# Refining a minibinder against a DUF3291 protein

The target is a DUF3291 domain-containing protein from Pseudonocardiaceae: MPRAFYHFTCEHRARSIQRSLELRPNRHPLLGHWLVWLTDLPQPDRWGLGLTSNWLTCDRTAVRVSVQPTDDIVRWSAWALWHKVPPVMLDVLHENARPEHWWVATVPLRISDVAAATSRGLRRTS

The starting minibinder has 66 residues: MSFEEFKEEARRVYRELGLPLSKENEFIDLGNDKFLLISKKTRQPLFFRSKKGSFYYIDGKKYRIR

The target site combines a hydrophobic patch (P29, L30, V88, M89, V92), two acids (D91, E95) and a loop carrying T52, N54 and W55. Nothing here is assayed: all structures and effects on binding are a model's predictions.

Each variant is made from the best design so far, called the parent sequence. Changed residues are the binder's, and the partners they touch are the target's.

## L30P and K52R

Q: Binder L30 packs against W55 and hydrogen-bonds to T52 through its backbone, while K52 pairs with E95. Do L30P and K52R improve predicted affinity?

A: No, predicted affinity is poorer, with no reliable pose. Proline, which restricts the backbone and lacks an amide hydrogen, is the likelier cause.

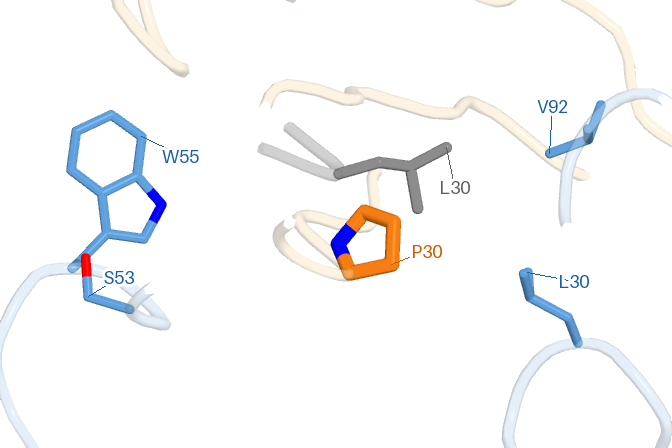
L30P near target L30, S53, W55 and V92, with the old side chain gray, the new one orange and target residues blue. Only one of the repeated predictions is pictured each time, with dashes for its possible hydrogen bonds; the text follows the consensus of the predictions, so the two can differ.

## S2T and K52R

Q: S2 has no lasting contact, and K52 forms a salt bridge with E95. Does the S2T, K52R variant hold on as well as before?

A: Yes, just as well in the model. Arginine keeps the charge and the bridge, which points to proline as the previous variant's problem.

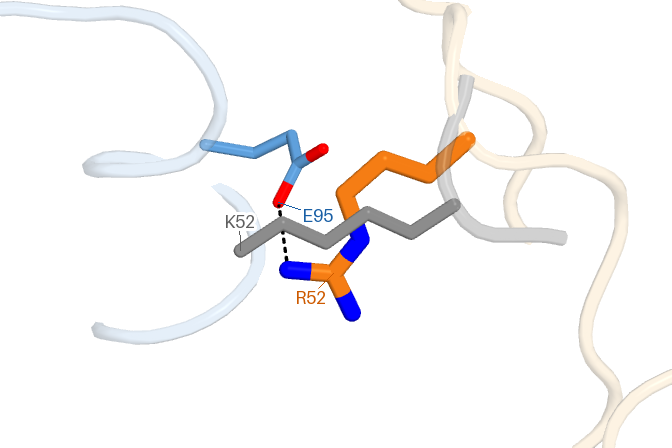
K52R beside target E95.

## L30P and F35L

Q: Binder L30 touches T52 and W55, while F35 has no steady partner. Could you tell me whether L30P with F35L improves affinity?

A: No, predicted affinity drops. The placement is again uncertain, suggesting that proline fits poorly in this parent sequence.

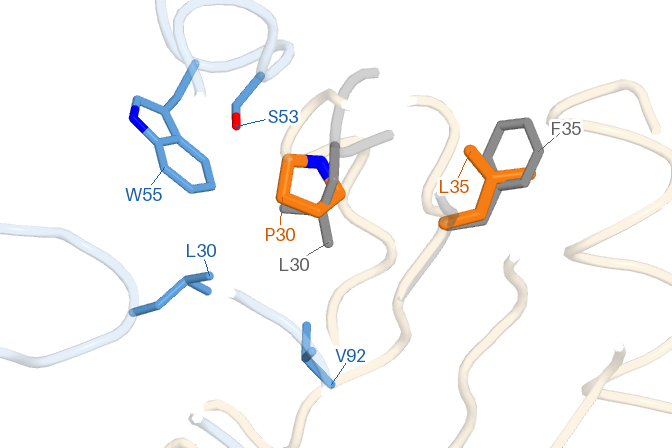
L30P and F35L laid onto the earlier pose, near target L30, W55 and V92.

## L30P, K52R and K62R

Q: Binder L30 meets T52 and W55, while K52 and K62 pair with E95 and D91. Is the L30P, K52R, K62R variant an improvement?

A: No, it is a predicted step backward, without a dependable pose. Both arginines preserve charge, so suspicion stays on proline.

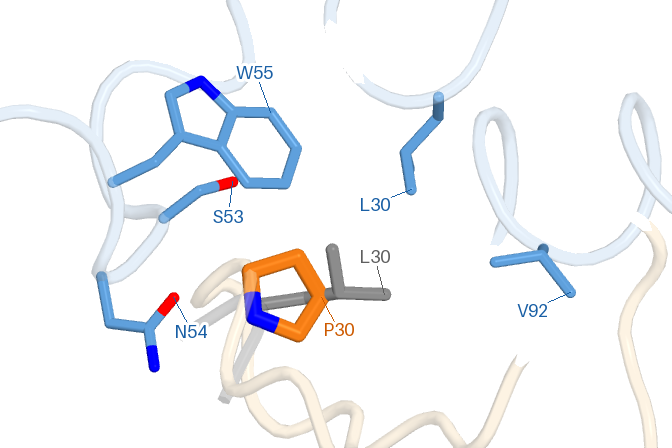
L30P laid onto the earlier pose, near target L30, N54 and W55.

## F35L and K62R

Q: F35 lacks a steady contact, and K62 bridges to D91. Are F35L and K62R a help, a hindrance or neither?

A: Neither, by prediction. R62 only grazes E95, and binder K52 also loses its salt bridge. New packing of binder I38 against target M89 may compensate.

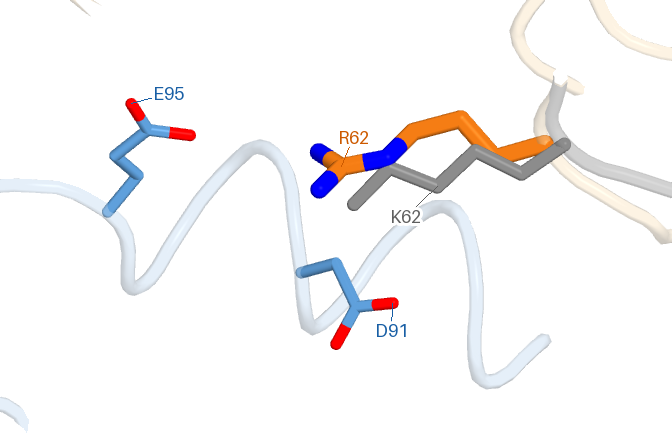
K62R with target D91 and E95.

## D29S, L36M and G60M

Q: D29 shares a backbone hydrogen bond with N54, L36 rests on target L30 and V92, and G60 brushes V88. Do D29S, L36M and G60M help or harm?

A: They harm predicted binding. No clear pose emerges, so contacts cannot identify the cause.

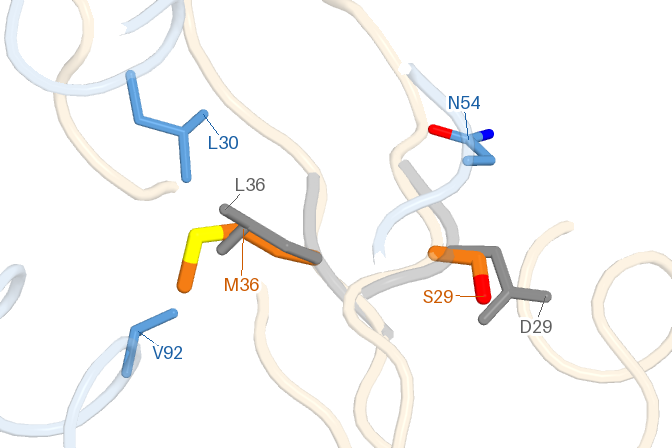
D29S and L36M laid onto the earlier pose, near target L30, N54 and V92.

## L30P and L36V

Q: Binder L30 contacts T52 and W55, and L36 contacts target L30 and V92. Do L30P and L36V give better affinity?

A: Yes, predicted affinity is better, and this becomes the parent sequence. P30 and V36 both pack against target L30. The binder loop trades contacts with W55 and W47 for hydrogen bonds from G31 to target R60 and from N32 and D33 to target T52. The smaller valine may make room for proline to settle.

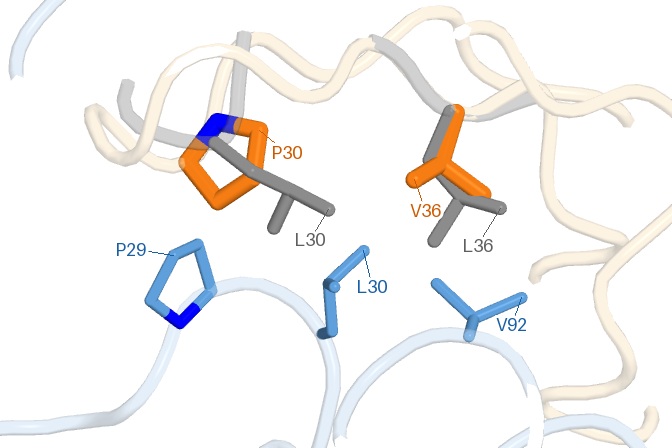
L30P and L36V near target P29, L30 and V92, with the old binder laid onto the new pose.

## K34R and F35L

Q: K34 hydrogen-bonds to the backbone of V92, L93 and E95, and F35 now leans on N54. Does the K34R, F35L variant hold on as well?

A: No, it is predicted to hold less well. R34 misses L93, and L35 leaves N54. Lysine's compact tip may fit the clustered carbonyls better, though either loss could matter.

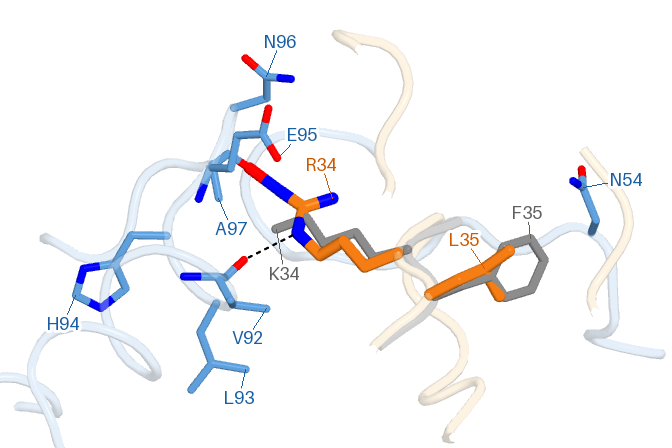
K34R and F35L with target N54, V92, L93 and E95.

## R43A and K62I

Q: R43 bonds to the backbone of target P29 and L30, near the like-charged R27, and K62 pairs with D91. Do R43A and K62I improve affinity?

A: No, predicted affinity drops sharply, and the pose is unresolved. Neither new side chain can make those polar contacts, a plausible cause.

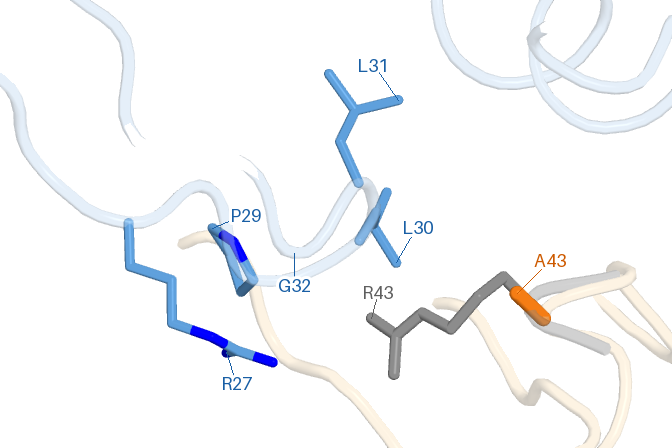
R43A laid onto the earlier pose, near target R27, P29 and L30.

## S2T, D33G and F47M

Q: D33 hydrogen-bonds to T52 and N54, while S2 and F47 have no steady partners. Is the S2T, D33G, F47M variant an improvement?

A: Yes, a predicted improvement, and all three changes carry forward. G33 bonds backbone to backbone with T52, while binder N32 loses its bond there. Glycine's flexibility may permit this approach. The other new residues make no steady contact, but could still contribute.

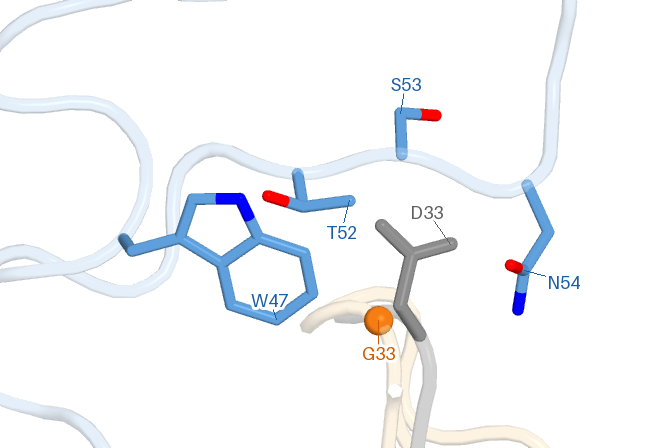
D33G with target W47, T52, S53 and N54.

## G33L, K34W and Y57N

Q: G33 bonds to T52, K34 to V92, L93 and E95, and Y57 to D91 while covering V88 and V92. What is the verdict on G33L, K34W and Y57N?

A: A large predicted hindrance, with no trustworthy pose. Crowding in the loop, lost charge and lost aromatic packing are all possible reasons.

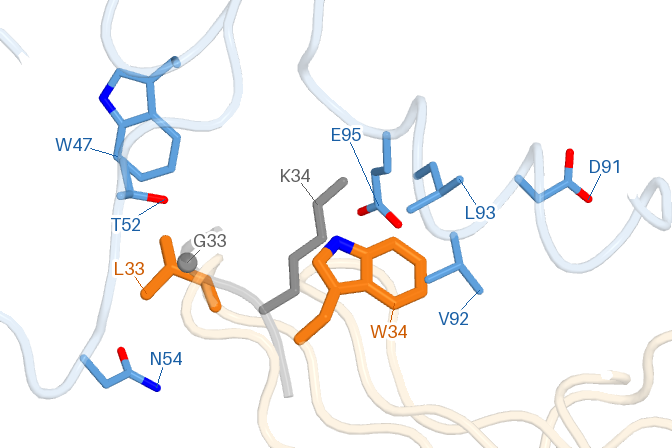
K34W and G33L near target T52, V92, L93 and E95.

## R12E, D29Y and V36L

Q: R12 has no stable contact, D29 bonds to N54, and V36 meets target L30. Do R12E, D29Y and V36L help or harm?

A: They greatly harm predicted binding. The pose is uncertain, as in every earlier pairing of binder P30 with L36, although the other changes may share the blame.

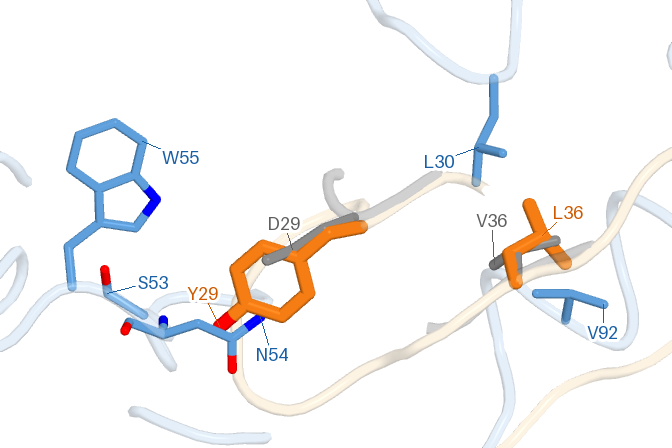
D29Y and V36L laid onto the earlier pose, near target L30, N54 and V92.

## I28L and V36W

Q: I28 lies against target P29 and L30, and V36 against that same leucine. Do I28L and V36W give better affinity?

A: No, predicted affinity is far poorer, with no settled placement. Tryptophan is probably too bulky for this strand position.

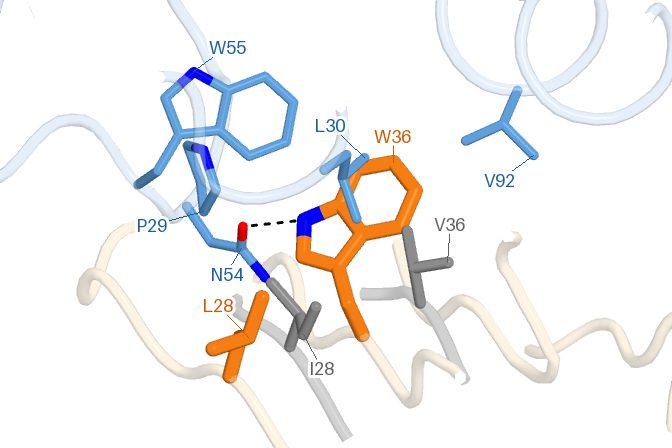
I28L and V36W near target P29, L30 and V92.

## I38M and K52P

Q: I38 skims target L30 and M89, and K52 now rests on N96. Does the I38M, K52P variant hold on as well?

A: No, its modelled hold is far weaker. M38 packs more fully, but P52 hardly reaches the target, and binder I28, S50 and Y57 lose contacts with P29, E95 and V92, respectively. Proline may distort its loop, or methionine may shift the binder.

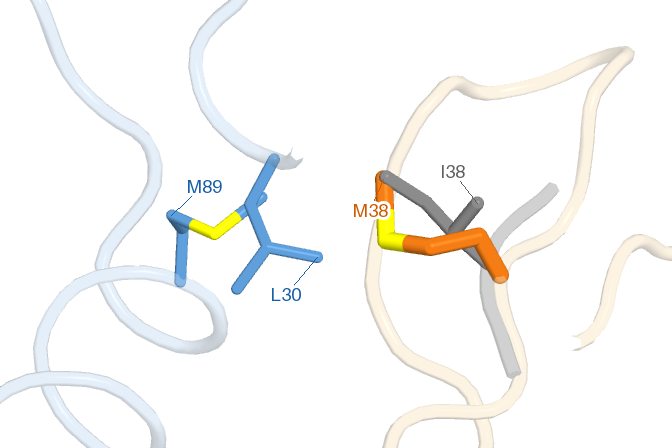
I38M with target L30 and M89.

## F35Y and F48H

Q: F35 packs against N54, and F48 against V92 and E95. Could you say whether F35Y and F48H improve affinity?

A: No, predicted affinity drops. H48 keeps V92 and hydrogen-bonds to E95, but Y35 leaves N54 and binder K51 leaves target W47. The new bond apparently cannot repay the lost packing.

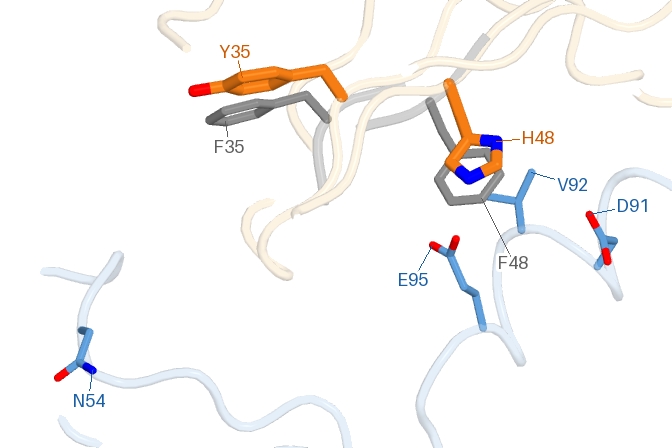
F48H and F35Y with target N54, D91, V92 and E95.

## K52R and K62R

Q: K52 touches N96, and K62 forms a salt bridge with D91. Is the K52R, K62R variant an improvement?

A: Yes, a predicted improvement, and it becomes the parent sequence. The arginines keep those partners, and binder R43 no longer sits close to target R27. Reduced repulsion may help, but both changes appear earlier without benefit, so the gain seems to depend on context.

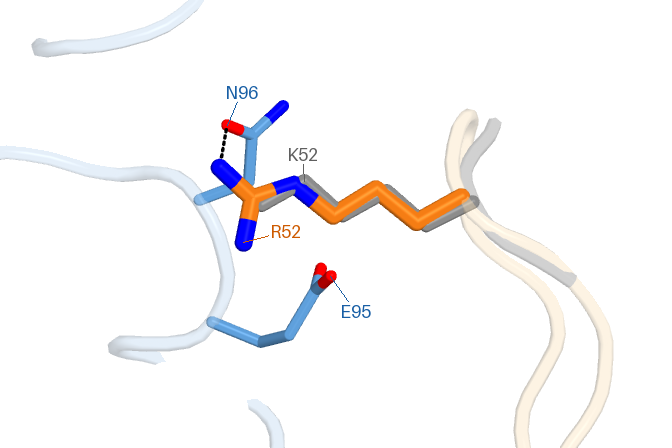
K52R with target E95 and N96.

## G31I, G33D and Q44I

Q: The backbones of G31 and G33 bond to R60 and T52, and Q44 grazes P86 and V88. Are G31I, G33D and Q44I a help, a hindrance or neither?

A: A major hindrance in the model. I31 meets target P29 and L30, D33 meets W47, and I44 meets V88. Binder P30 loses its packing, however, and K34 loses its bonds to V92 and L93. Replacing the glycines probably displaces the loop.

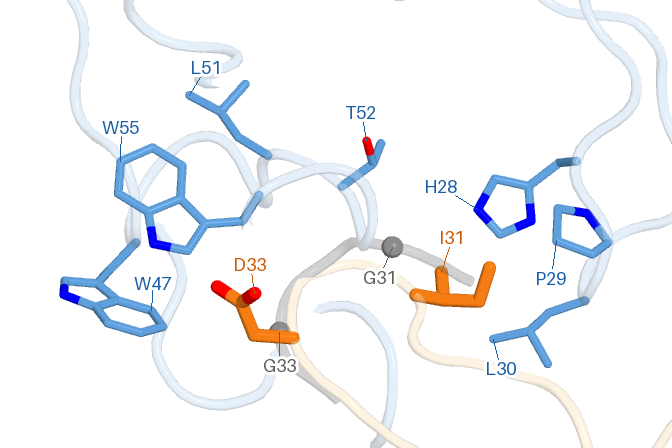
G31I and G33D near target P29, L30, W47 and T52.

## R11E and D29A

Q: R11, in a binder helix, has no steady partner, and D29 now only brushes N54. Do R11E and D29A help or harm?

A: They harm predicted binding greatly. E11 makes no steady contact, A29 grazes W55, and target E95's salt bridge passes from binder K34 to R62. These modest shifts do not explain so large a drop.

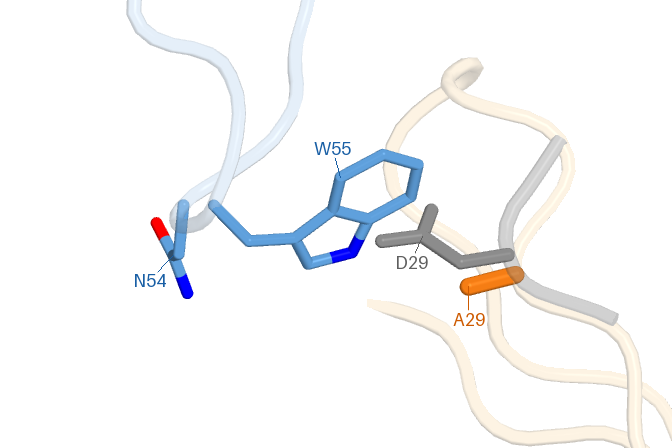
D29A with target N54 and W55.

## What the target wants

The best design carries S2T, L30P, D33G, L36V, F47M, K52R and K62R. Its interface is confidently modelled, and it is predicted to bind far better than the start.

Its sequence is: MTFEEFKEEARRVYRELGLPLSKENEFIDPGNGKFVLISKKTRQPLMFRSKRGSFYYIDGKRYRIR

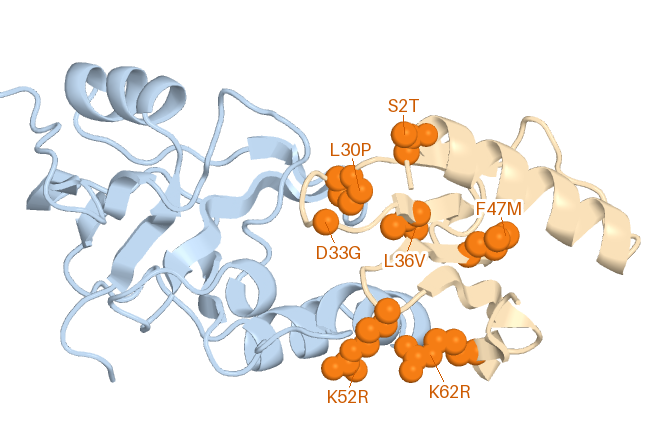
The final complex, with the target pale blue, the binder pale orange and side chains that differ from the start as orange spheres.

The predictions favor compact hydrophobic residues around target L30: binder I28, and P30 together with V36. They also favor glycines at binder positions 31 and 33, whose backbones bond to target R60 and T52.

Along the target helix, the favored design covers V88 and V92 with binder P45, F48 and Y57. Polar side chains complete the interface: binder K34 reaches the helix-end carbonyls and E95, S50 bonds to E95, R62 pairs with D91, R52 rests on N96, and R43 bonds to the backbone of target L30.

The predictions disfavor variants that enlarge binder position 36, fill in the loop glycines, put proline at 52 or strip away these polar contacts. Because the changes come in groups, each preference remains an inference.